Client: The site on nuclear transport factor 2 sets a greasy patch of phenylalanines and leucines beside a polar stretch rich in glutamine and serine. How can an antibody Fv cover the first while satisfying the hydrogen bonds of the second?

The target is: MADYNALATQFTQFYYQTFDSDRSQLSSLYREESMLSFEGAQLQGTKAIVEKLVSLPFQRVQHRISTLDAQPTGTTGSVIVMVTGELLLDEEQMAQRYSQVFHLVNNNGNYYVLNDLFRLNYG

The starting design is: VH: QVQLQQWGAGLLKPSETLSLTCAVYGGSIDGYILSWIRQPPGKGLEWIGEIFVPVPRNYNPSLKSRVTMSVDTSKNQFSLKVSSVTAADTAVYFCARNRSRSYEDIVWGKGTTVTVSS VL: QSVLTQPPSASGTPGQRVSISCSGSSSNIGRSRVWWYQQLPGTAPKLLIFSNDQRPSGVPDRFSGSKSGTSASLAISGLRSEDEADYYCAAYDSSESAIVFGTGTKVTVL

Folding the sequences together gives this model.
């Protein structure tokens, strides 16, 4: 796939736009085999993942992408994406830095999240 | 201003395939969420589905087996097909475009009446 | 398939406040944002409220929204004759991965 960088950028922008607007709507991007590691806690399946995300203790959030790197994973057109960026939560004046990795599985040109690793950057 | 114009066959027989097209003027479909919603006569709104390349199509579970949505970027158009129609598919069909999942920027087409004869 | 429940009608006189309830569940309103549409006869819906309580540009501040638990409410203060329309709430249902609409409320200005 020659355009895996464009794909990863479009997907990640859609993902964060959805997250920041109404993160319950991310349910359509995960599957029962999907896994999320969120600050070390591991969850599997759409229901558990969405429950975790909606339970996060903030009402307003804005993701800002600082860097994005993408590579194909194998021969099926699947893509791994590494994102670094900033989160602005609720009324906080200082953004928190984060890293996130998406493994996007190709299903006939449509991509869903199979693996999702999220970490706040502490140092 | 962005405007959506929609068209398609308005009178169908049972078992035929409903086919509607929506064209976007004054803006792009690339990078936007594209939706179809319908409203049976005298009834409320029913979401049919949405498409955003490159994520999976997302269709109303009650219609999923009969619905196909597609995009033609070169024509700045997107389309809806509903197979095996019955009288229950009689409705006004609306297309819509938004970028935000908060829907603050949503723009609707004017609607197309589709009647499925008995 | 989930549906959001609204009263079928509501009415008031000019200048009054009218409230429209929207009742859902933990899989939709309980965990997602709510938006509201106004629909005049023969027209497409017009967005009135998004993100529970935000107004798009051009929507008067006499329209307000709120959400609590699994329910939401739209209030119209200073009711005017042009507010006579159908009103629909909407929310995402994460268990069905689908947008669900309310049953609709016809507002009549007396």
């Amino acid at each position: 796939m020659a355009d895996y960088n464009a794909l990863a950028t479009q997907f990640t922008q859609f993902y964060y736009q959805t997250f920041d607007s109404d993160r319950s709507q991310l349910s359509s991007l995960y599957r029962e085999e999907s896994m999320l590691s969120f600050e070390g806690a591991q969850l599997q399946g759409t229901k558990a993942i969405v429950e975790k995300l909606v339970s996060l203790p903030f009402q307003r959030v804005q993701h800002r992408i600082s860097t994005l790197d993408a590579q194909p994973t194998g021969t099926t057109g699947s893509v791994i994406v590494m994102v670094t960026g900033e989160l602005l939560l609720d009324e906080e004046q200082m953004a928190q830095r984060y890293s996130q990795v998406f493994h996007l599985v190709n299903n006939n040109g449509n991509y869903y999240v199979l693996n999702d690793l999220f970490r706040l950057n502490y140092g | 201003q962005v405007q959506l114009q929609q068209w398609g066959a308005g009178l169908l027989k049972p078992s035929e395939t409903l086919s509607l097209t929506c064209a976007v003027y004054g803006g792009s479909i690339d990078g936007y969420i594209l939706s179809w919603i319908r409203q049976p006569p005298g009834k409320g709104l029913e979401w049919i589905g949405e498409i955003f390349v490159p994520v999976p199509r997302n269709y109303n579970p009650s219609l999923k087996s009969r619905v196909t949505m597609s995009v033609d970027t070169s024509k700045n158009q997107f389309s809806l097909k509903v197979s095996s129609v019955t009288a229950a598919d009689t409705a006004v069909y609306f297309c819509a475009r938004n970028r935000s999942r908060s829907y603050e920027d949503i723009v609707w087409g004017k609607g197309t009446t589709v009647t499925v004869s008995s | 398939q989930s549906v959001l429940t609204q009263p079928p009608s509501a009415s008031g006189t000019p200048g009054q406040r009218v409230s429209i309830s929207c009742s859902g569940s933990s899989s939709n309103i309980g965990r997602s944002r709510v938006w509201w549409y106004q629909q005049l006869p023969g027209t497409a819906p017009k967005l009135l409220i998004f993100s529970n309580d935000q107004r798009p540009s051009g929507v008067p501040d006499r329209f307000s929204g709120s959400k609590s638990g699994t329910s939401a409410s739209l209030a119209i203060s200073g009711l005017r004759s042009e507010d006579e329309a159908d009103y629909y709430c909407a929310a995402y249902d994460s268990s069905e991965s689908a947008i669900v609409f309310g049953t609709g409320t016809k507002v009549t200005v007396l």

Consultant: We can compare each mutant with the parent, the best design so far. None of these binders has been made or tested; structures and outcomes alike are computed. Numbering is sequential along each chain. Binder residues carry VH or VL, and unprefixed residues are the target's.

Client: Take VH P54G with VL R31V/S97D. VH Pro54 in CDR-H2 lies against Leu7, Gln10 and Tyr111, VL Arg31 in CDR-L1 meets Val54, and VL Ser97 in CDR-L3 hydrogen-bonds to Ser27. Is this an upgrade?

Consultant: Yes, a slight predicted upgrade, and it becomes the parent. VH Gly54 keeps only the backbone bond to Tyr111, and both new VL residues merely graze the target. VH Phe52 gains contact with Gln10 and VH Arg101 with Phe14, so the loops may settle better.

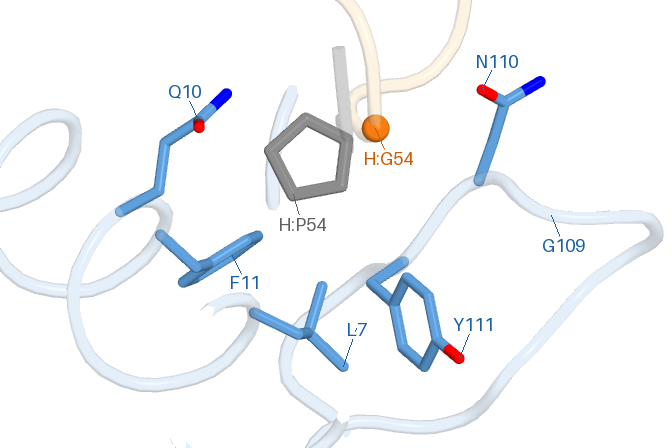
VH P54G near Leu7, Gln10 and Tyr111, with the old side chain gray, the new orange and target residues blue. Throughout, dashed lines are the polar contacts of just the one model drawn; some don't hold up in repeat predictions, and the text doesn't count them.

Client: VH Arg101 in CDR-H3 touches Phe14, Thr18, Gln25 and Ser28, VL Arg33 bonds to Ser21, Asp22 and Gln59, and VL Asp97 grazes Ser27. Would VH R101S with VL R33K/D97P be preferred?

Consultant: No, the parent is predicted to bind better. VH Ser101 bonds to Gln17 and Thr18 but leaves Phe14 and Ser28, while VL Lys33 holds only Asp22. Lost reach may matter in this parent.

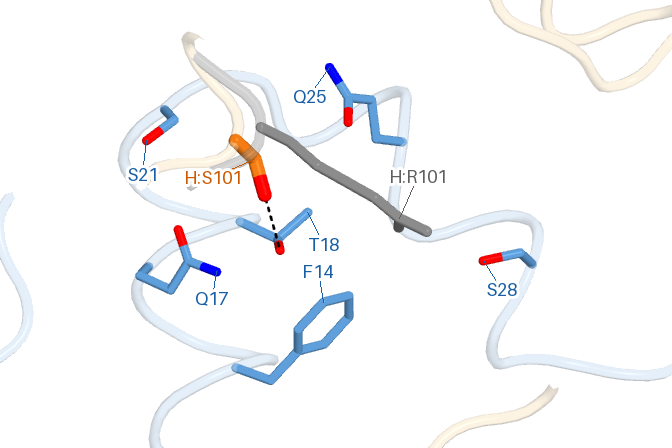
VH R101S near Phe14, Gln17, Thr18 and Gln25.

Client: What does VH F52Y/S100T with VL Y92F do to binding? VH Phe52 covers Gln10 and Phe14, VH Ser100 touches Gln17, and VL Tyr92 rests on Ser24 and Gln25 while bonding to Ser27.

Consultant: Nothing notable; predicted binding holds steady. Both rings keep their packing, though the Ser27 bond goes and VH Thr100 only brushes Ser21. The rings probably matter more than their hydroxyls.

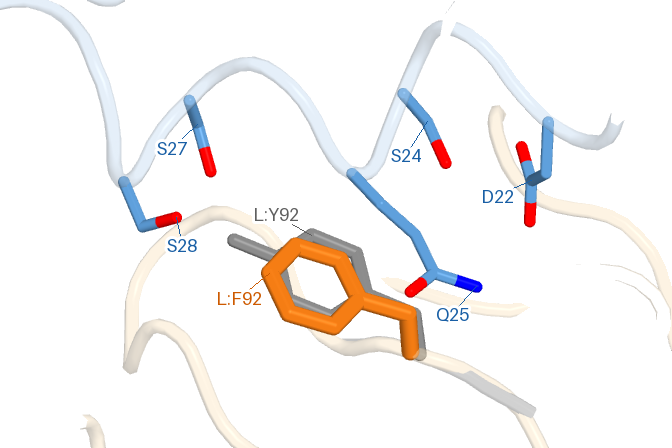
VL Y92F beside Ser24, Gln25 and Ser27.

Client: VH Gly54 bonds to Tyr111, VL Val31 skims Asp22, Ser24 and Val54, and VL Tyr92 spans Ser24, Gln25 and Ser27. Will VH G54S with VL V31I/Y92H engage more strongly?

Consultant: No, less strongly, by prediction. VH Ser54 keeps the backbone bond and VL Ile31 reaches Ser24 and Val54, but VL His92 retains only Gln25. A smaller, more polar ring may cover this helix poorly, though that edit is not isolated.

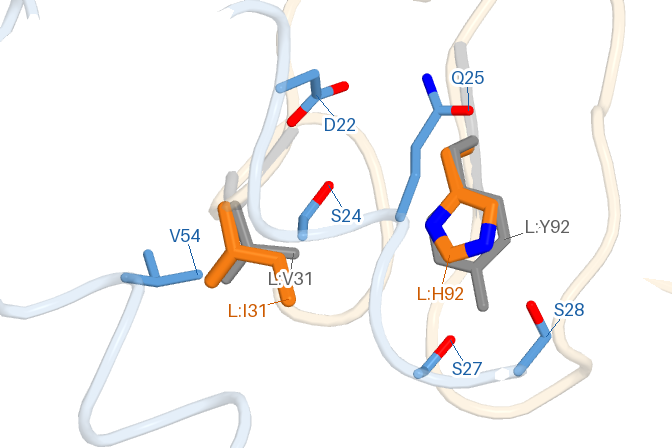
VL V31I/Y92H with Ser24, Gln25, Ser27 and Val54.

Client: VH Val53 makes a backbone bond to Gln10, VH Val55 nestles among Phe11, Phe14 and Leu29, and VH Arg99 leans on Gln17. Is VH V53Q/V55F/R99S likely to hurt?

Consultant: Yes, it is predicted to hurt badly. No reliable pose emerges, so new contacts cannot be read. Phenylalanine might crowd the greasy patch, but that is conjecture.

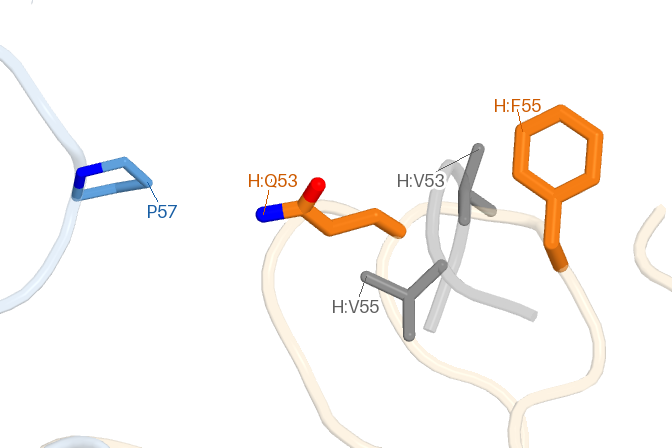
VH V53Q/V55F near Pro57, with the parent laid onto the new pose.

Client: Is VH V55Y with VL S32Q/R33Q an upgrade? It replaces the same valine on the greasy patch, VL Ser32 at the fringe of Asp22 and Ser24, and VL Arg33 with its bonds to Ser21, Asp22 and Gln59.

Consultant: No, it is a large predicted downgrade, with no trustworthy placement. Disturbing the greasy and polar ends together may be too much.

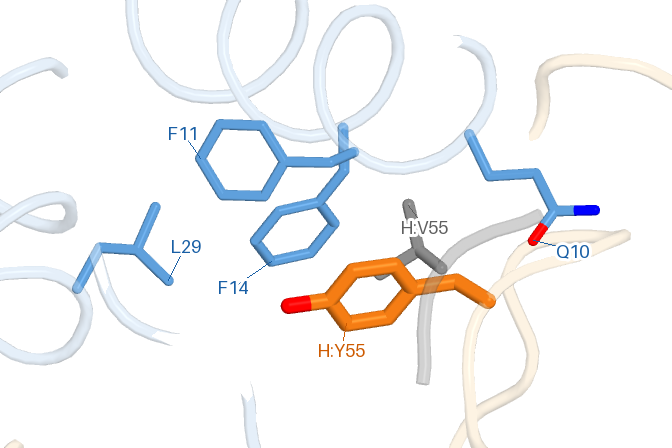
VH V55Y near Phe11, Phe14 and Leu29, with the parent superposed on the new pose.

Client: Would VH V55I/S100T be preferred? The old side chains meet the greasy patch and Gln17, respectively.

Consultant: No, the parent is expected to bind far better. Each edit adds just one carbon, yet the pose becomes uncertain and contacts offer no explanation. VH Thr100 is tolerated in an earlier mutant, which casts suspicion on the isoleucine.

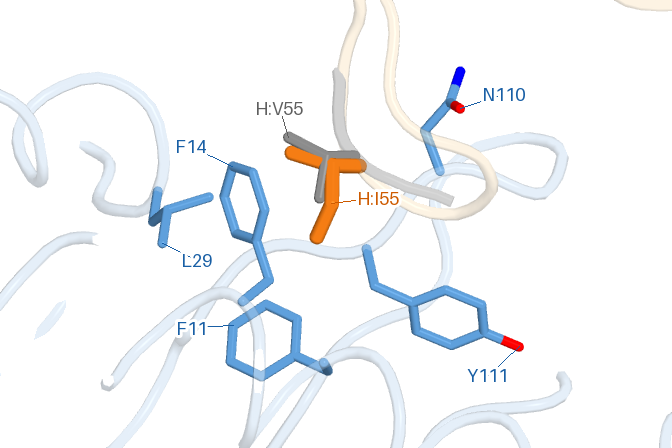
VH V55I beside Phe11, Phe14 and Leu29.

Client: VH Phe52 lies on Gln10 and Phe14, VH Gly54 bonds to Tyr111, and VH Ser102 touches Ser21. What does VH F52Y/G54A/S102N do?

Consultant: It weakens predicted binding. The tyrosine adds a bond to Gln10, the alanine touches Phe11 and the asparagine gains a backbone bond to Ser21. However, VH Val53 loses its Gln10 bond and VH Arg101 its Ser28 bond, so the additions may displace better interactions.

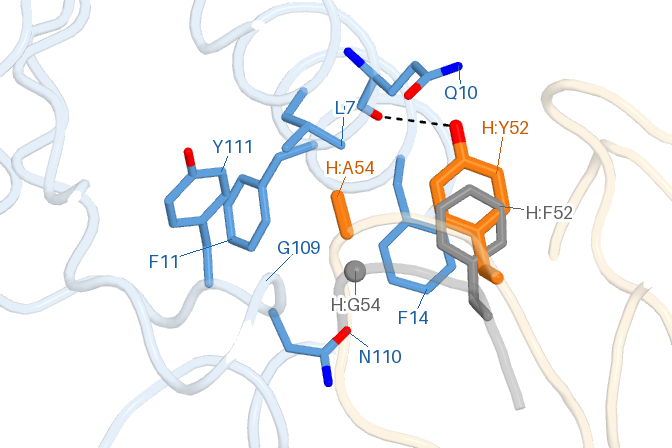
VH F52Y/G54A with Gln10, Phe11, Phe14 and Tyr111.

Client: Will VL S32G/R33K/D97S engage more strongly? VL Ser32 and VL Asp97 hardly reach the target, whereas VL Arg33 holds Ser21, Asp22 and Gln59.

Consultant: No, about as strongly in the model. The glycine stays peripheral, the lysine keeps only Asp22, and VL Ser97 bonds to Ser27 and touches Ser28. Gains and losses may cancel.

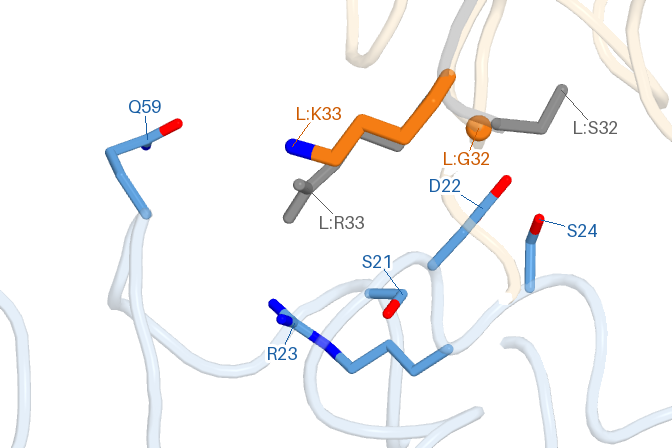
VL S32G/R33K near Ser21, Asp22 and Gln59.

Client: VH Pro56 touches Asn110, VH Ser100 touches Gln17, and VL Tyr92 meets Ser24, Gln25 and Ser27. Is VH P56L/S100T with VL Y92F likely to hurt?

Consultant: No, it is predicted to help, and this becomes the parent. VH Leu56 lies on Phe14, VH Thr100 on Ser21 and VL Phe92 on Gln25. The Tyr111 backbone bond passes from VH Gly54 to VH Val55, and VH Arg57 gains one to Asn110. Replacing proline plausibly frees the loop while adding hydrophobic cover, though the three edits share the credit.

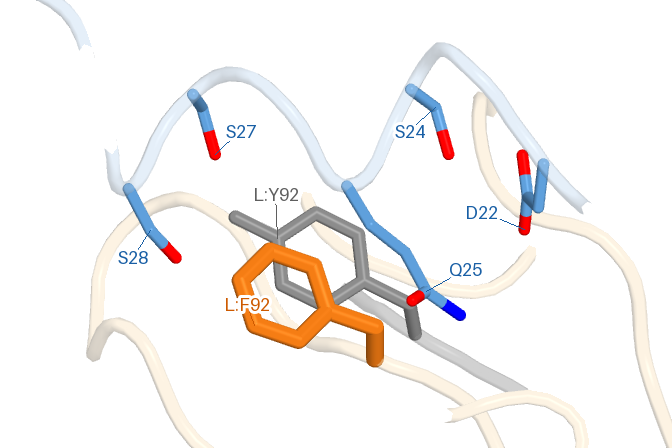
VL Y92F near Ser24, Gln25 and Ser27.

Client: Is VH T100S with VL R33K/F92Y an upgrade? It reverts the residues now on Ser21 and Gln25, and swaps the arginine bridging Ser21, Asp22 and Gln59.

Consultant: No, it is a predicted sideways move. VL Tyr92 regains Ser27, VL Lys33 misses Gln59, and VH Ser100 loosens from Ser21. This hints that the retained VH Leu56 matters more than its two companions.

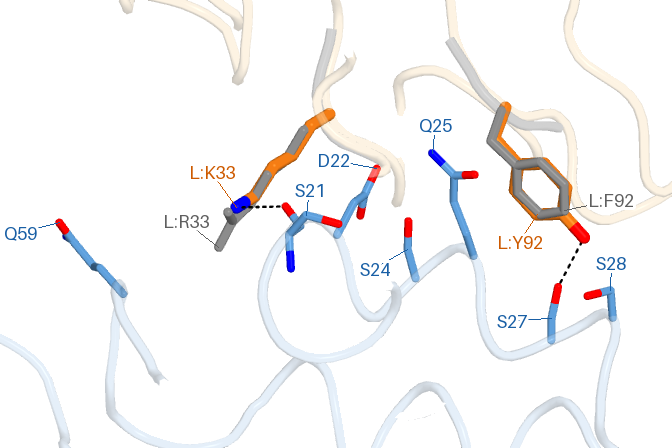
VL R33K/F92Y with Ser21, Asp22, Gln25 and Ser27.

Client: VH Ile33 in CDR-H1 touches Phe14, VH Ser102 skims Ser21, and VL Ser32 now bonds to Ser24. Would VH I33F/S102N with VL S32Y be preferred?

Consultant: No, the parent is predicted to bind far better. VH Phe33 still meets Phe14, VH Asn102 bonds to Ser21 and VL Tyr32 to Ser27, while VL Arg33 loses Gln59. These contacts do not explain so large a drop; two new rings may strain the fit.

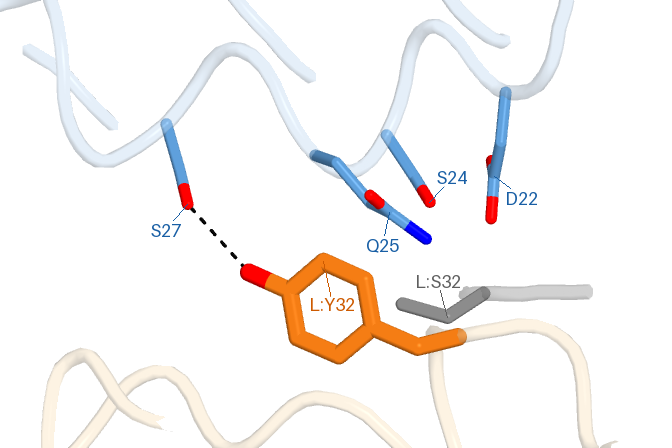
VL S32Y beside Ser24, Gln25 and Ser27.

Client: What does VH G31Y/G54V/R101V do? Both glycines make only glancing contact, while VH Arg101 bonds to Gln25 and Ser28.

Consultant: It weakens modelled binding. VH Tyr31 meets Gln10 and Gln13, VH Val54 meets Leu7, and VH Val101 lies along Thr18, Ser21, Asp22 and Gln25. But the Tyr111 bond shifts to VH Val54 and VH Arg57 loses its backbone bond to Asn110, possibly undoing a favorable loop arrangement.

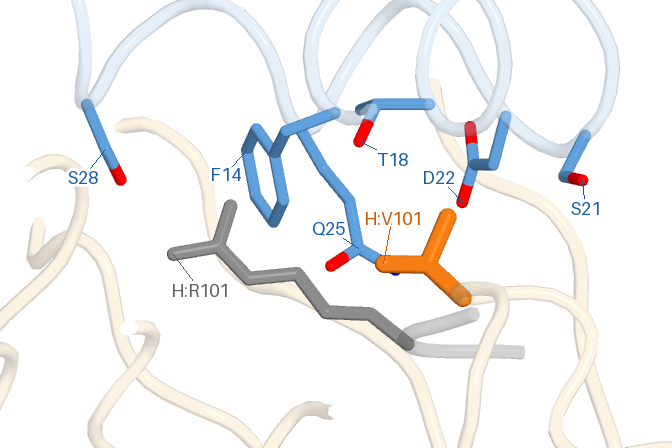
VH R101V among Thr18, Ser21, Asp22 and Gln25.

Client: VH Thr100 touches Ser21, and VH Arg101 and VL Asp97 both bond to Ser28. Will VH T100S/R101S with VL D97P engage more strongly?

Consultant: No, about as strongly, by prediction. VH Ser100 and VL Pro97 make little contact, but VH Ser101 bonds to Thr18 and, through backbone, to Ser21 and Gln25. That may compensate for releasing Ser28.

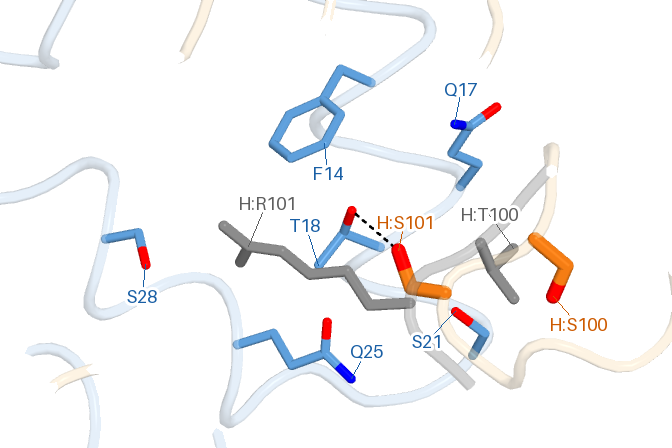
VH T100S/R101S with Thr18, Ser21 and Gln25.

Client: Is VH R101I with VL R33K/D97P likely to hurt? It removes the same two Ser28 partners and the arginine reaching Gln59.

Consultant: No, the predicted interaction stays about the same. VH Ile101 fits against Phe14, Gln17, Thr18, Ser21 and Gln25, VL Lys33 stays on Ser21 and Asp22, and VL Pro97 scarcely engages. Packing apparently can replace some hydrogen bonds here.

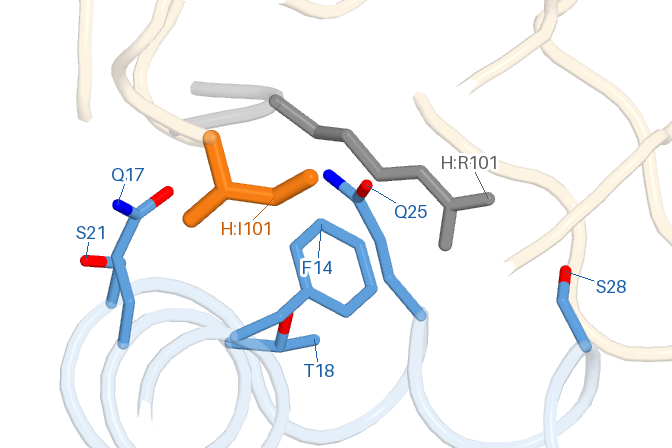
VH R101I among Phe14, Gln17, Thr18 and Gln25.

Client: VH Leu56 covers Phe14, VH Arg99 touches Gln17, and VL Arg33 holds Ser21, Asp22 and Gln59. Is VH L56K/R99L with VL R33N an upgrade?

Consultant: No, a predicted downgrade. VH Leu99 keeps Gln17. VH Lys56 reaches Phe14, Ser28 and Leu29 but sits near the target's Arg31, and VL Asn33 retains only Asp22. Charge repulsion and lost hydrogen bonds could both contribute.

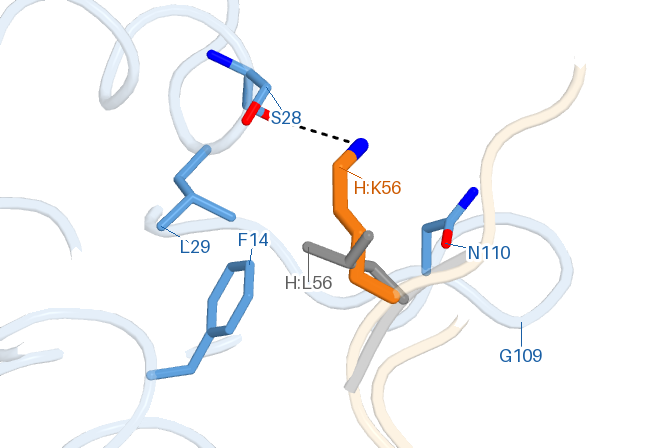
VH L56K beside Phe14, Ser28 and Leu29.

Client: VH Val55 now touches Gln10 and Phe11 and bonds to Tyr111, while VH Arg101 and VL Asp97 share Ser28. Would VH V55W/R101L with VL D97Y be preferred?

Consultant: No, the parent is computed to bind better. VH Trp55 spreads over Leu7, Phe11, Leu29 and Tyr111, VH Leu101 meets Phe14, and VL Tyr97 covers Ser27 and Ser28. Yet the Tyr111 bond retreats to VH Gly54 and the Asn110 backbone bond disappears, suggesting that bulk displaces the loop.

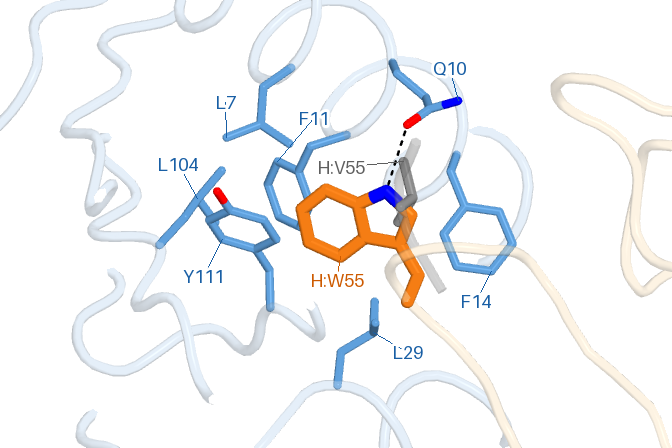
VH V55W among Leu7, Phe11, Leu29 and Tyr111.

Client: VH Leu56 sits on Phe14, VH Arg101 bonds to Gln25 and Ser28, and VL Val31 has a backbone bond to Ser24. What does VH L56R/R101S with VL V31I do?

Consultant: Nothing notable to predicted binding. VH Arg56 keeps Phe14 and bonds to Ser28, perhaps standing in for the removed arginine, so positive charge can be tolerated there. VH Ser101 bonds to Thr18, and VL Ile31 reaches Val54.

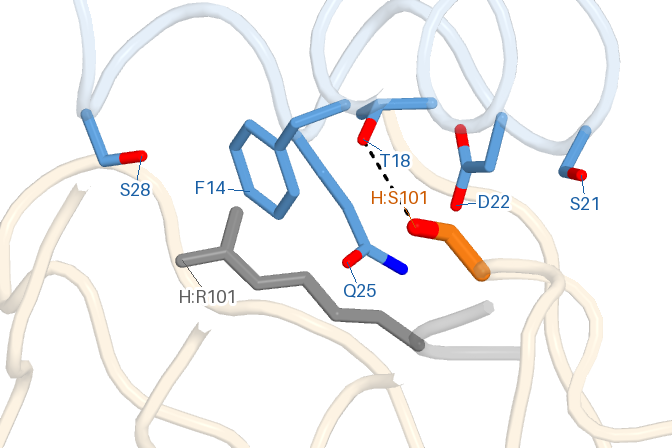
VH R101S near Thr18, Ser21 and Gln25.

Client: Will VL V31I/R33K engage more strongly? The valine has that Ser24 bond, and the arginine holds Ser21, Asp22 and Gln59 while lying close to Arg23.

Consultant: Yes, more strongly by prediction, making it the parent. VL Ile31 rests against Val54, and VL Lys33 keeps Ser21 and Asp22, giving up Gln59 but escaping the like charge of Arg23. Better packing and less repulsion are plausible together; neither edit is assessed alone.

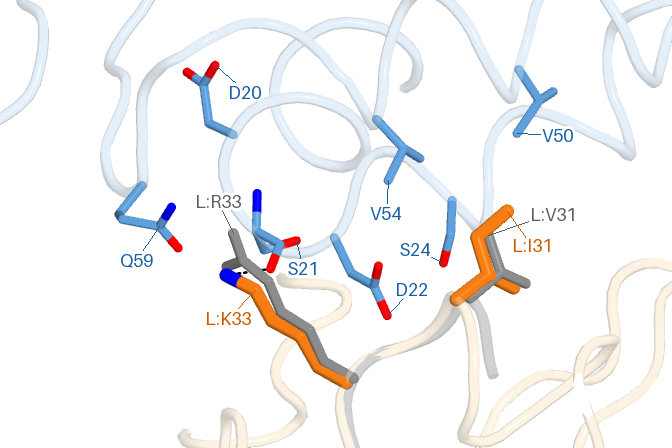
VL V31I/R33K with Ser21, Asp22, Val54 and Gln59.

Client: Which design is best overall?

Consultant: That one, carrying VH P54G/P56L/S100T and VL R31I/R33K/Y92F/S97D relative to the start. It is predicted to bind far better than the starting design, with a confidently modelled interface.

Its sequence is: VH: QVQLQQWGAGLLKPSETLSLTCAVYGGSIDGYILSWIRQPPGKGLEWIGEIFVGVLRNYNPSLKSRVTMSVDTSKNQFSLKVSSVTAADTAVYFCARNRTRSYEDIVWGKGTTVTVSS VL: QSVLTQPPSASGTPGQRVSISCSGSSSNIGISKVWWYQQLPGTAPKLLIFSNDQRPSGVPDRFSGSKSGTSASLAISGLRSEDEADYYCAAFDSSEDAIVFGTGTKVTVL

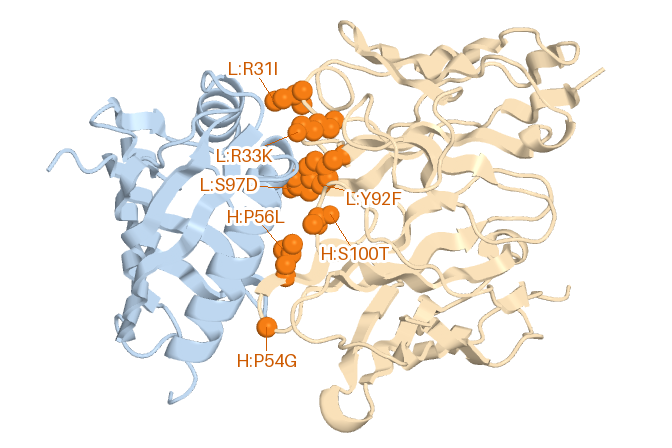
The final complex, with the target pale blue, the binder pale orange and side chains differing from the start as orange spheres.

Client: So what does this target want from a binder?

Consultant: The predictions favor hydrophobic cover around Phe14 from VH Ile33, VH Phe52, VH Val55 and VH Leu56, with CDR-H2 backbone bonds to Asn110 and Tyr111. Keep VH Gly54 and VH Val55: every mutant replacing either fares worse, though always alongside other edits.

On the polar side, they favor hydrogen bonds to Gln25 from VH Arg101 and VH Tyr103, phenylalanine or tyrosine at VL position 92, and VL Ile31 on Val54 paired with VL Lys33 at Asp22. VH position 101 and VL position 97 accept varied side chains in some combinations. The predictions discourage aromatic bulk at VH position 55, new rings at VH position 33 and VL position 32 together, and extra contacts that cost CDR-H2 its backbone bonds.